# Designing a minibinder against phage tail assembly chaperone G

The target was phage tail assembly chaperone G from Jeotgalibacillus aurantiacus.

Target sequence, possibly one domain of the protein: MEITLQVIDEQNEVEEKHFSVPFVPASTMLAYFEIEEKIENKKQLKPSEIKLYVDLIVKTFRNQFTAEEFFDGVPSHQLMGVITEFILSINKDPYADKKGEPSGERQKTVN

Starting binder: SRRRPSASDREELREIYRYILRRYVRARARYDRVARELAAGDESDDDAEADEFQLIRLATLLQAYARMLLWLAPELNQ

Computed backbone of the complex, before any changes:
Amino acid sequence: MEITLQVIDEQNEVEEKHFSVPFVPASTMLAYFEIEEKIENKKQLKPSEIKLYVDLIVKTFRNQFTAEEFFDGVPSHQLMGVITEFILSINKDPYADKKGEPSGERQKTVN
Amino acid sequence: SRRRPSASDREELREIYRYILRRYVRARARYDRVARELAAGDESDDDAEADEFQLIRLATLLQAYARMLLWLAPELNQ
């Protein structure tokens, strides 16, 4: 499972940082149950409720980034999509490789 | 035999199973309700997106619960 954050370096340039974990641990699934026990009935989520998912993401990635770095590193229009992809990964089908989809050409059409 | 859980252990597993099953049933009912609301098509684009997200959250929950129930069932039938 992978997440990409946009990070501003020392030269004030935007850099993409890639973070990964080998699998979603059972502790993430249990924590997800606790979140949903509180808010499964809610259609519209408050910022504090969205933060519950972000805190779970941070814990699942073993604090490779903080919640602040996550919120600063995800473009605003992509926030819910990134959270959605994380939630879908909790029960990821073992036979569907995370990169099993063809990447098209290995690289752009250099070849 | 030592492969079999004690009577106390089996009762704990049954209580876990019933708890997960009850939560599965509730989450399924919620899923069905939200799915009907979305299918009705009376919602704004923002409300439909919120419903779609809620369905994803509930589907993820249901899949996880279903796996736990399937995992626990063989332990209870030994």

All structures and binding effects described here were predicted by computation, and none was measured in an experiment.

## The binder's two helices

With R30H+F53M+Y65F in the starting binder, computed binding went down. In helix 1, R30 had hydrogen-bonded to target N41, whereas histidine rested against target E40. In helix 2, F53 had packed against the target's hydrophobic L45, M80, I83 and I87, while methionine only grazed M80 and T84. Position 65 kept its contact with target F33, so the other two substitutions seemed the likelier causes. The starting binder remained the template, the best design so far and the basis for the next.

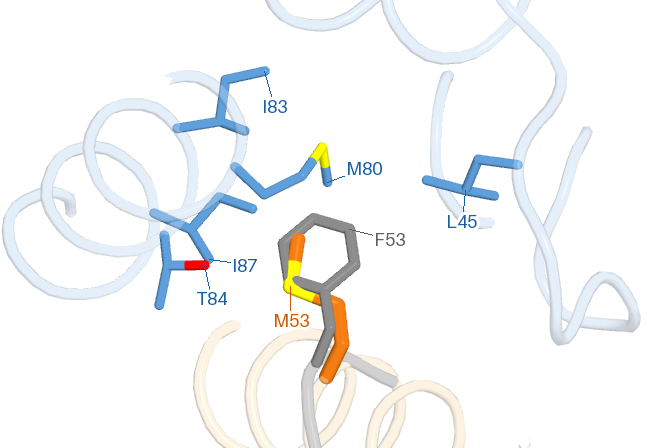
F53M beside target L45, M80, I83 and I87, with the old side chain gray, the new one orange and target residues blue. These views use one predicted model apiece and draw its polar contacts as dashes; the discussion ignores those that don't recur across predictions.

A64G was predicted to be helpful and entered the template. Alanine in helix 2 had packed against target M29 and F33, and glycine only brushed these residues and N91. The contacts alone did not explain the gain, although removing the methyl group may have let the helix settle more comfortably.

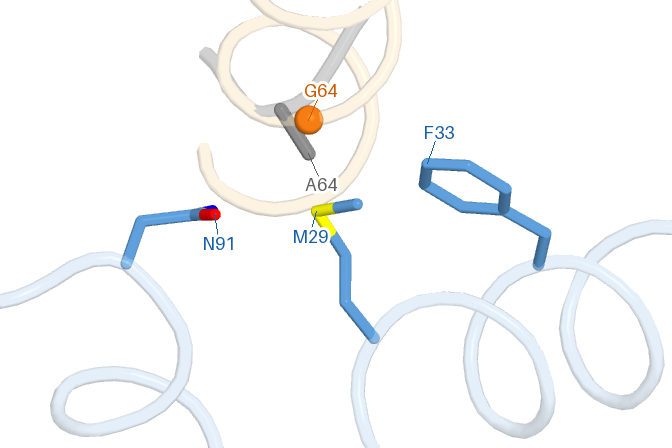
A64G with target M29, F33 and N91.

L61F left computed binding about level, so the template kept leucine. This helix 2 residue had lain against target Y32, F33 and E36, and the phenylalanine ring met E36 and E37 instead. Binder R23 also switched its salt bridge from target E40 to E37, suggesting an exchange of contacts of similar worth.

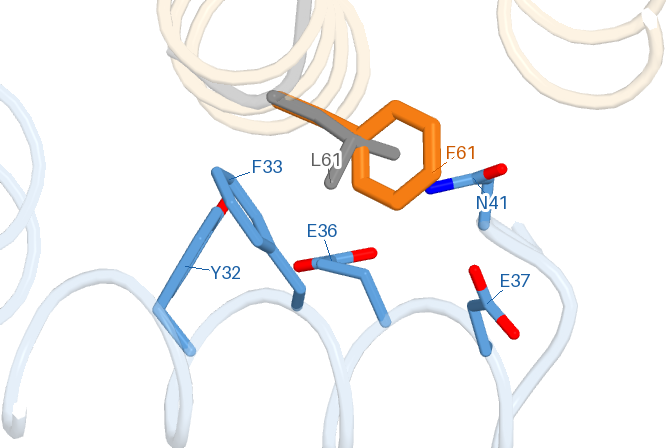
L61F among target Y32, F33, E36 and E37.

## Around the target's E40 to L45 loop

The modelled interface improved with R30K+D51N+W71Y, and all three were carried forward. K30 still packed on target N41 but hydrogen-bonded to the backbone of E40. N51 replaced a salt bridge to target K43 with a hydrogen bond, and Y71 gave up the tryptophan's contact with target M29. Meanwhile binder M68 reached target M29, and binder Q54 and L58 engaged target N41. The benefit may have come from this wider adjustment, but no single substitution could be credited.

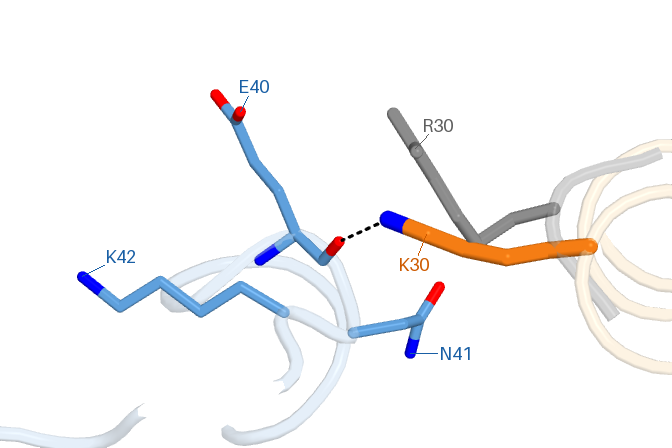
R30K next to target E40, N41 and K42.

Q54D sent computed binding sharply down. The helix 2 glutamine had hydrogen-bonded to the backbone of target N41 and leaned on K43, while aspartate made no lasting contact. Binder R57 also lost its bond to the backbone of target K42. Aspartate is shorter and cannot donate a side-chain hydrogen bond, and it probably left the loop poorly supported.

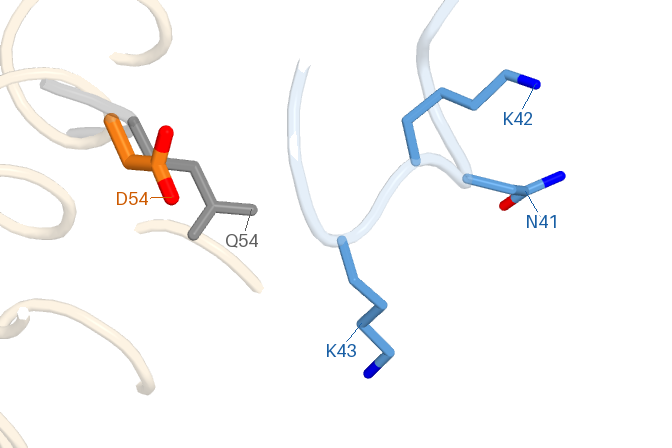
Q54D facing target N41, K42 and K43.

F53W+Q54E+M68Q was predicted to be very harmful. Binder W53 met target L45, Y53, M80 and T84, hydrogen-bonding to the last, but lacked phenylalanine's contacts with I83 and I87. E54 lost the bond to target N41 and scarcely reached K43, and Q68 no longer touched target L30. Any of these could have mattered, though a second acid failing to engage the loop suggested that negative charge suited position 54 poorly.

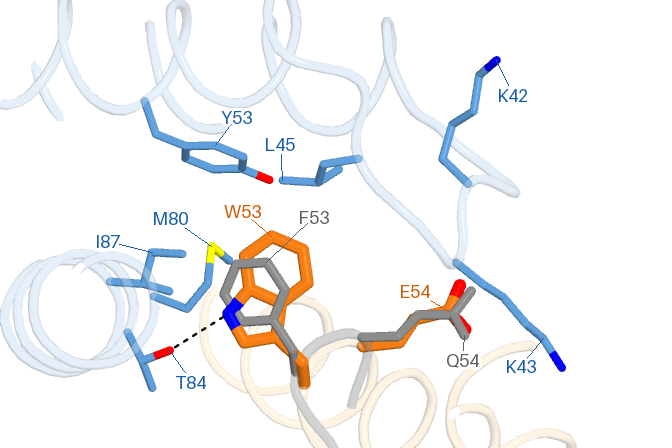
F53W and Q54E with target K43, L45, Y53, M80, T84 and I87.

Under K30E+L58A+Y65W, the modelled interface deteriorated. E30 hydrogen-bonded to target N41 but lost lysine's packing there and its bond to the E40 backbone. Shortening L58 to alanine removed most of its contact with target N41, while W65 stayed on target F33. Binder Y19 and R23 also lost contacts with target E37, so a looser hold on the loop and the adjoining helix was a plausible cause.

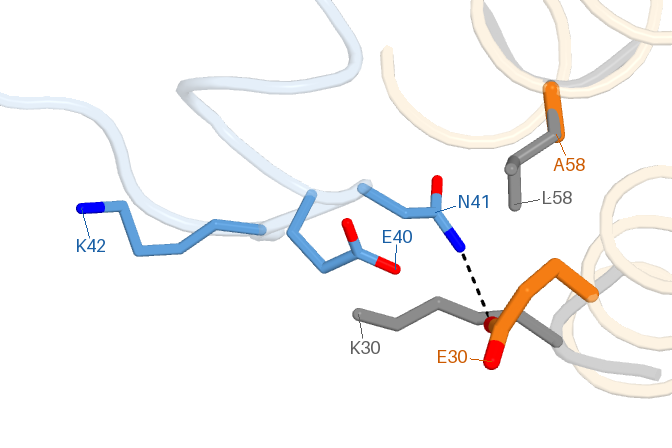
K30E and L58A near target E40, N41 and K42.

## The middle of binder helix 2

With L61W, computed binding went down steeply. Like phenylalanine, tryptophan lost leucine's contacts with target Y32 and F33, lying instead against E36, E37 and N41. This time binder M68 also came away from target M29 and L30, and binder Y19 lost its hydrogen bond to target E37. The site apparently accommodated a single ring, whereas the larger indole disturbed its neighbours.

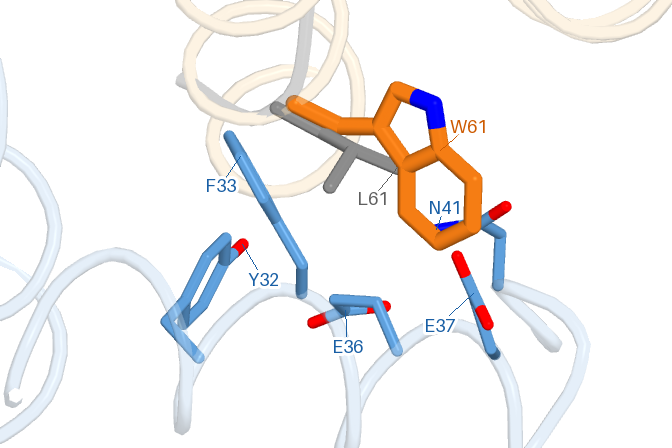
L61W among target Y32, F33, E36, E37 and N41.

Computed binding went up with Q54L+T60V+R67I, and this design became the template. L54 traded glutamine's hydrogen bond for packing along target N41, K42 and K43. V60 kept its contacts with target Y32 and I87 and its backbone bond to N91, and touched L88 in place of I90. Valine has threonine's shape without the hydroxyl, which plausibly suited these largely nonpolar surroundings. I67 still rested on target N91, without arginine's hydrogen bond. Together the three favoured nonpolar packing, though their separate contributions were unknown.

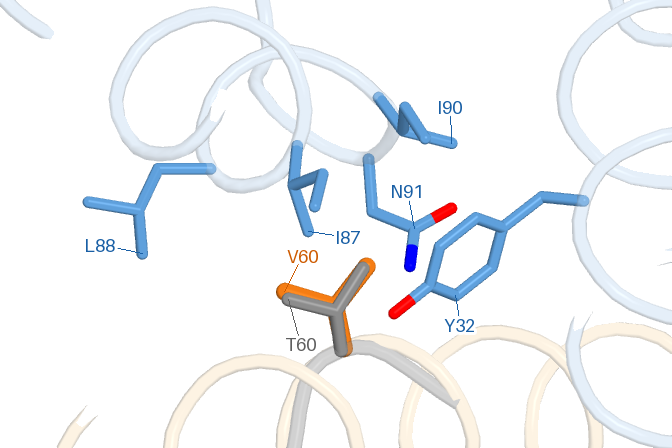
T60V with target Y32, I87, L88, I90 and N91.

The modelled interface deteriorated severely with L54Y+R57L+L61Y. The binder could not be placed reliably, so no new contacts could be read. In the template, R57 had formed a salt bridge with target E36, hydrogen-bonded to target Y53 and the K42 backbone, and packed against L45. Leucine could supply none of those polar links, and the two bulky tyrosines may have added crowding.

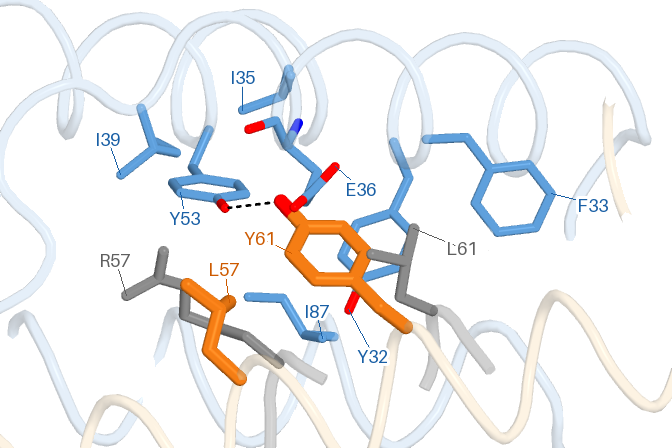
R57L and L61Y with target Y32, F33, E36 and Y53.

N51G+R57Q+G64A was predicted to be strongly harmful, and its binding position was likewise uncertain. Glycine removed the side chain that had rested on target K43, and alanine undid the earlier gain at position 64. Glutamine at 57 could still form hydrogen bonds but lacked arginine's reach and its charge for pairing with target E36. Each substitution could have contributed.

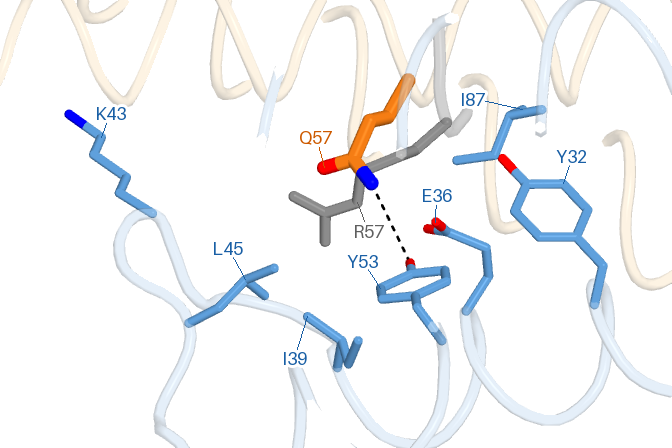
R57Q amid target Y32, E36, K43, L45 and Y53.

## The edges near target N91 and Q44

Q63E was predicted to be harmless, but it brought no gain and was not kept. Glutamine and glutamate at this helix 2 position both lay against target N91, so the contact appeared indifferent to the added charge.

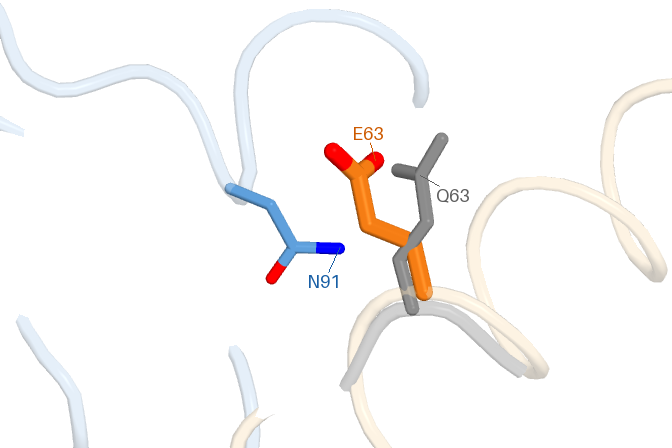
Q63E beside target N91.

D47E+Q63E+L69M left the modelled interface about as good as before, and the template stood. Binder D47 had only skimmed target K43 and Q44, and the longer glutamate made a salt bridge with the first and a hydrogen bond with the second. E63 stayed on target N91, and neither residue at 69 held a target contact. The new polar links may have gained little because water competes for such groups at an interface's edge.

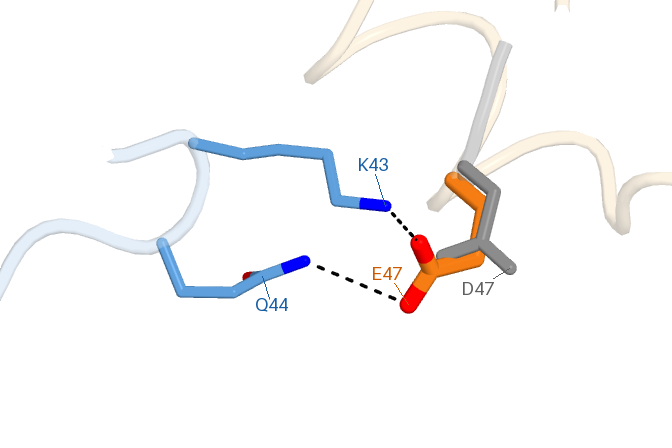
D47E with target K43 and Q44.

With Q63L, computed binding hardly moved, and glutamine was retained. Leucine touched target N91 just as the amide and the acid had, which suggested that position 63 placed few demands on side-chain chemistry.

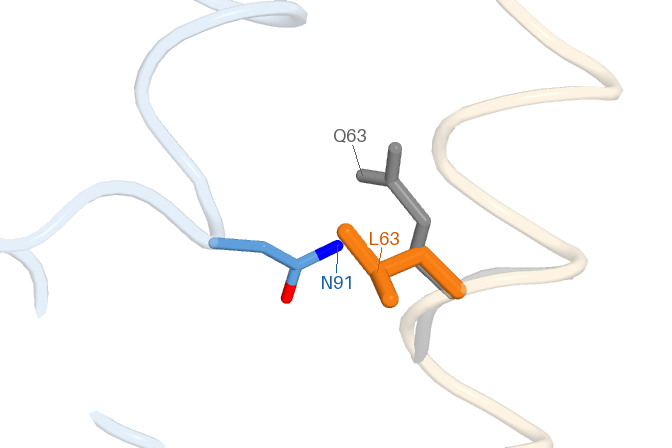
Q63L next to target N91.

## Along the binding face of helix 2

L54Q+L58Q+I67L drove computed binding far down. Q54 regained its hydrogen bond to the backbone of target N41 but lost leucine's packing on N41 and K42. Q58 also left target N41 and made only glancing contact with E36, while L67 stayed on target N91. Since glutamine at 54 had served in earlier templates, the size of the drop may have reflected losing both leucines from the loop at once.

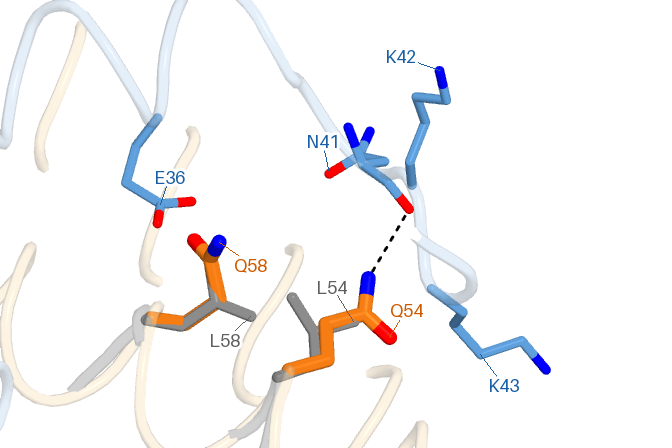
L54Q and L58Q with target E36, N41, K42 and K43.

For L58F+G64A+Y65Q, the modelled interface deteriorated greatly. Although larger than leucine, F58 hardly met target N41. A64 restored the packing on target M29 and F33 that the earlier template had done better without, and Q65 lost tyrosine's contact with F33. A poorer fit around both N41 and F33 was a reasonable inference, but the effects could not be separated.

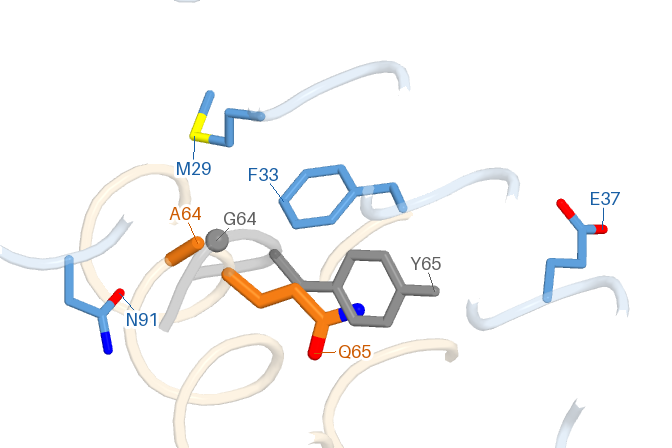
G64A and Y65Q near target M29, F33, E37 and N91.

R57V was predicted to be highly harmful, and no dependable bound arrangement emerged. Short, uncharged valine had no means of replacing arginine's links to target E36, Y53 and the K42 backbone, and its branched side chain is also less suited to a helix. As a lone substitution, it showed that replacing R57 could be enough to undo the predicted complex.

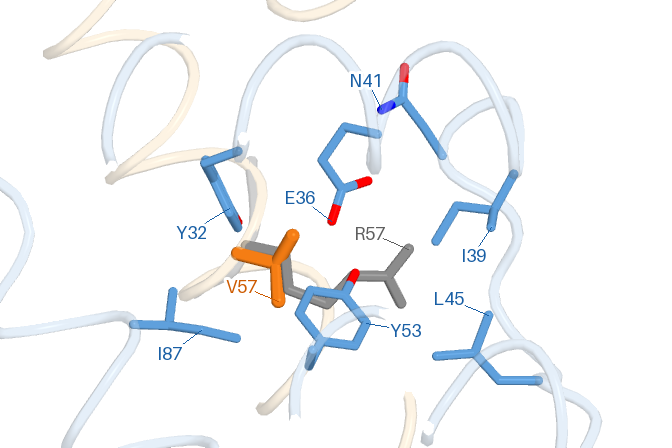
R57V laid onto the template's pose, with target Y32, E36, L45 and Y53.

Computed binding went down heavily with R57D+V60L+I67T, and the binder's placement was again unresolved. Aspartate would have brought a negative charge toward target E36, arginine's former partner. Leucine might have crowded valine's site at target Y32, I87 and L88, and threonine offered less nonpolar surface to N91. Losing R57 was probably sufficient by itself.

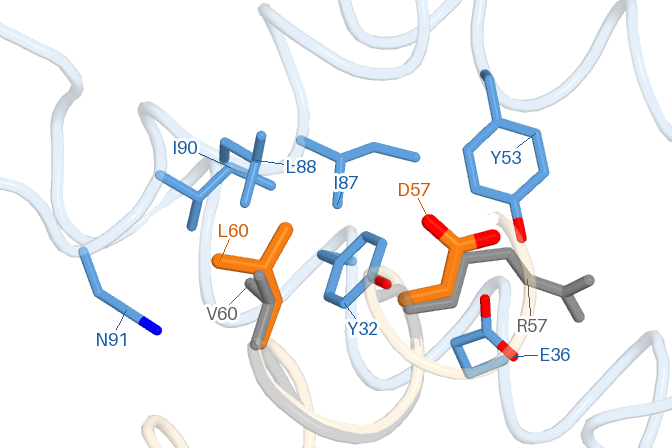
R57D and V60L laid onto the template's pose, with target Y32, E36, Y53, I87 and L88.

With N51D+F53I+R57L, the modelled interface deteriorated drastically, leaving no trustworthy contacts to inspect. Aspartate at 51 had paired with target K43 in the starting binder, so it seemed the least likely cause. Isoleucine removed the ring that had covered target M80, I83 and I87, and leucine again removed arginine's polar network.

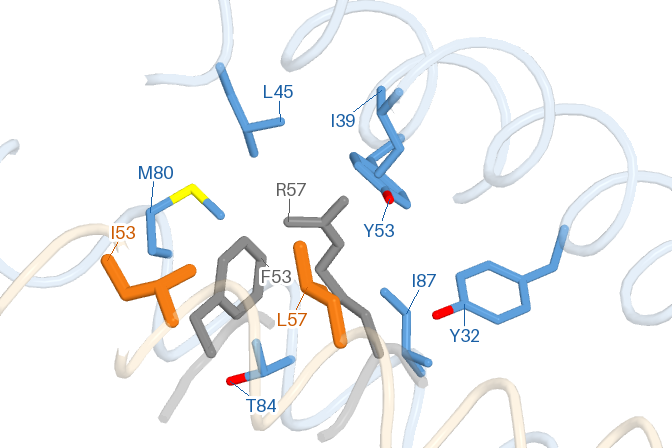
R57L and F53I with target Y32, L45, Y53, M80, T84 and I87.

## The interface as a whole

The best design carried R30K+D51N+Q54L+T60V+A64G+R67I+W71Y. Its computed binding was far above that of the starting binder, and its interface was predicted with confidence.

Final binder: SRRRPSASDREELREIYRYILRRYVRARAKYDRVARELAAGDESDDDAEANEFLLIRLAVLLQGYAIMLLYLAPELNQ

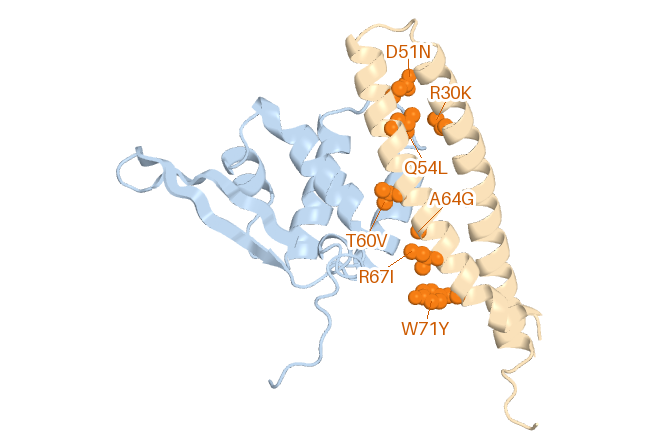
The final complex, with the target pale blue, the binder pale orange and the side chains that differ from the start as orange spheres.

Above all, the predictions favoured arginine at binder position 57, linking target E36, Y53 and the K42 backbone. Every design without it lost a reliable binding position. Around it they favoured hydrophobic side chains: F53, I56 and V60 against the target helix spanning M80 to L88, L61 against target Y32, F33 and E36, and Y65 and M68 around target F33. Glycine was preferred to alanine at 64.

At the target's N41 to K43 loop, the favoured combination was leucine at binder positions 54 and 58, flanked by K30 and N51, while binder Y19 and R23 supplied polar partners for target E37. Many of these preferences rested on combined substitutions, and Y19, R23 and I56 were never varied. Position 63 accepted polar, acidic and nonpolar residues alike, and the design with an added salt bridge from position 47 brought no predicted gain.

The predictions argued against replacing R57, placing an acid at 54 or putting tryptophan at 61. Less directly, they also argued against exchanging F53 or L58, or giving up the aromatic ring at 65.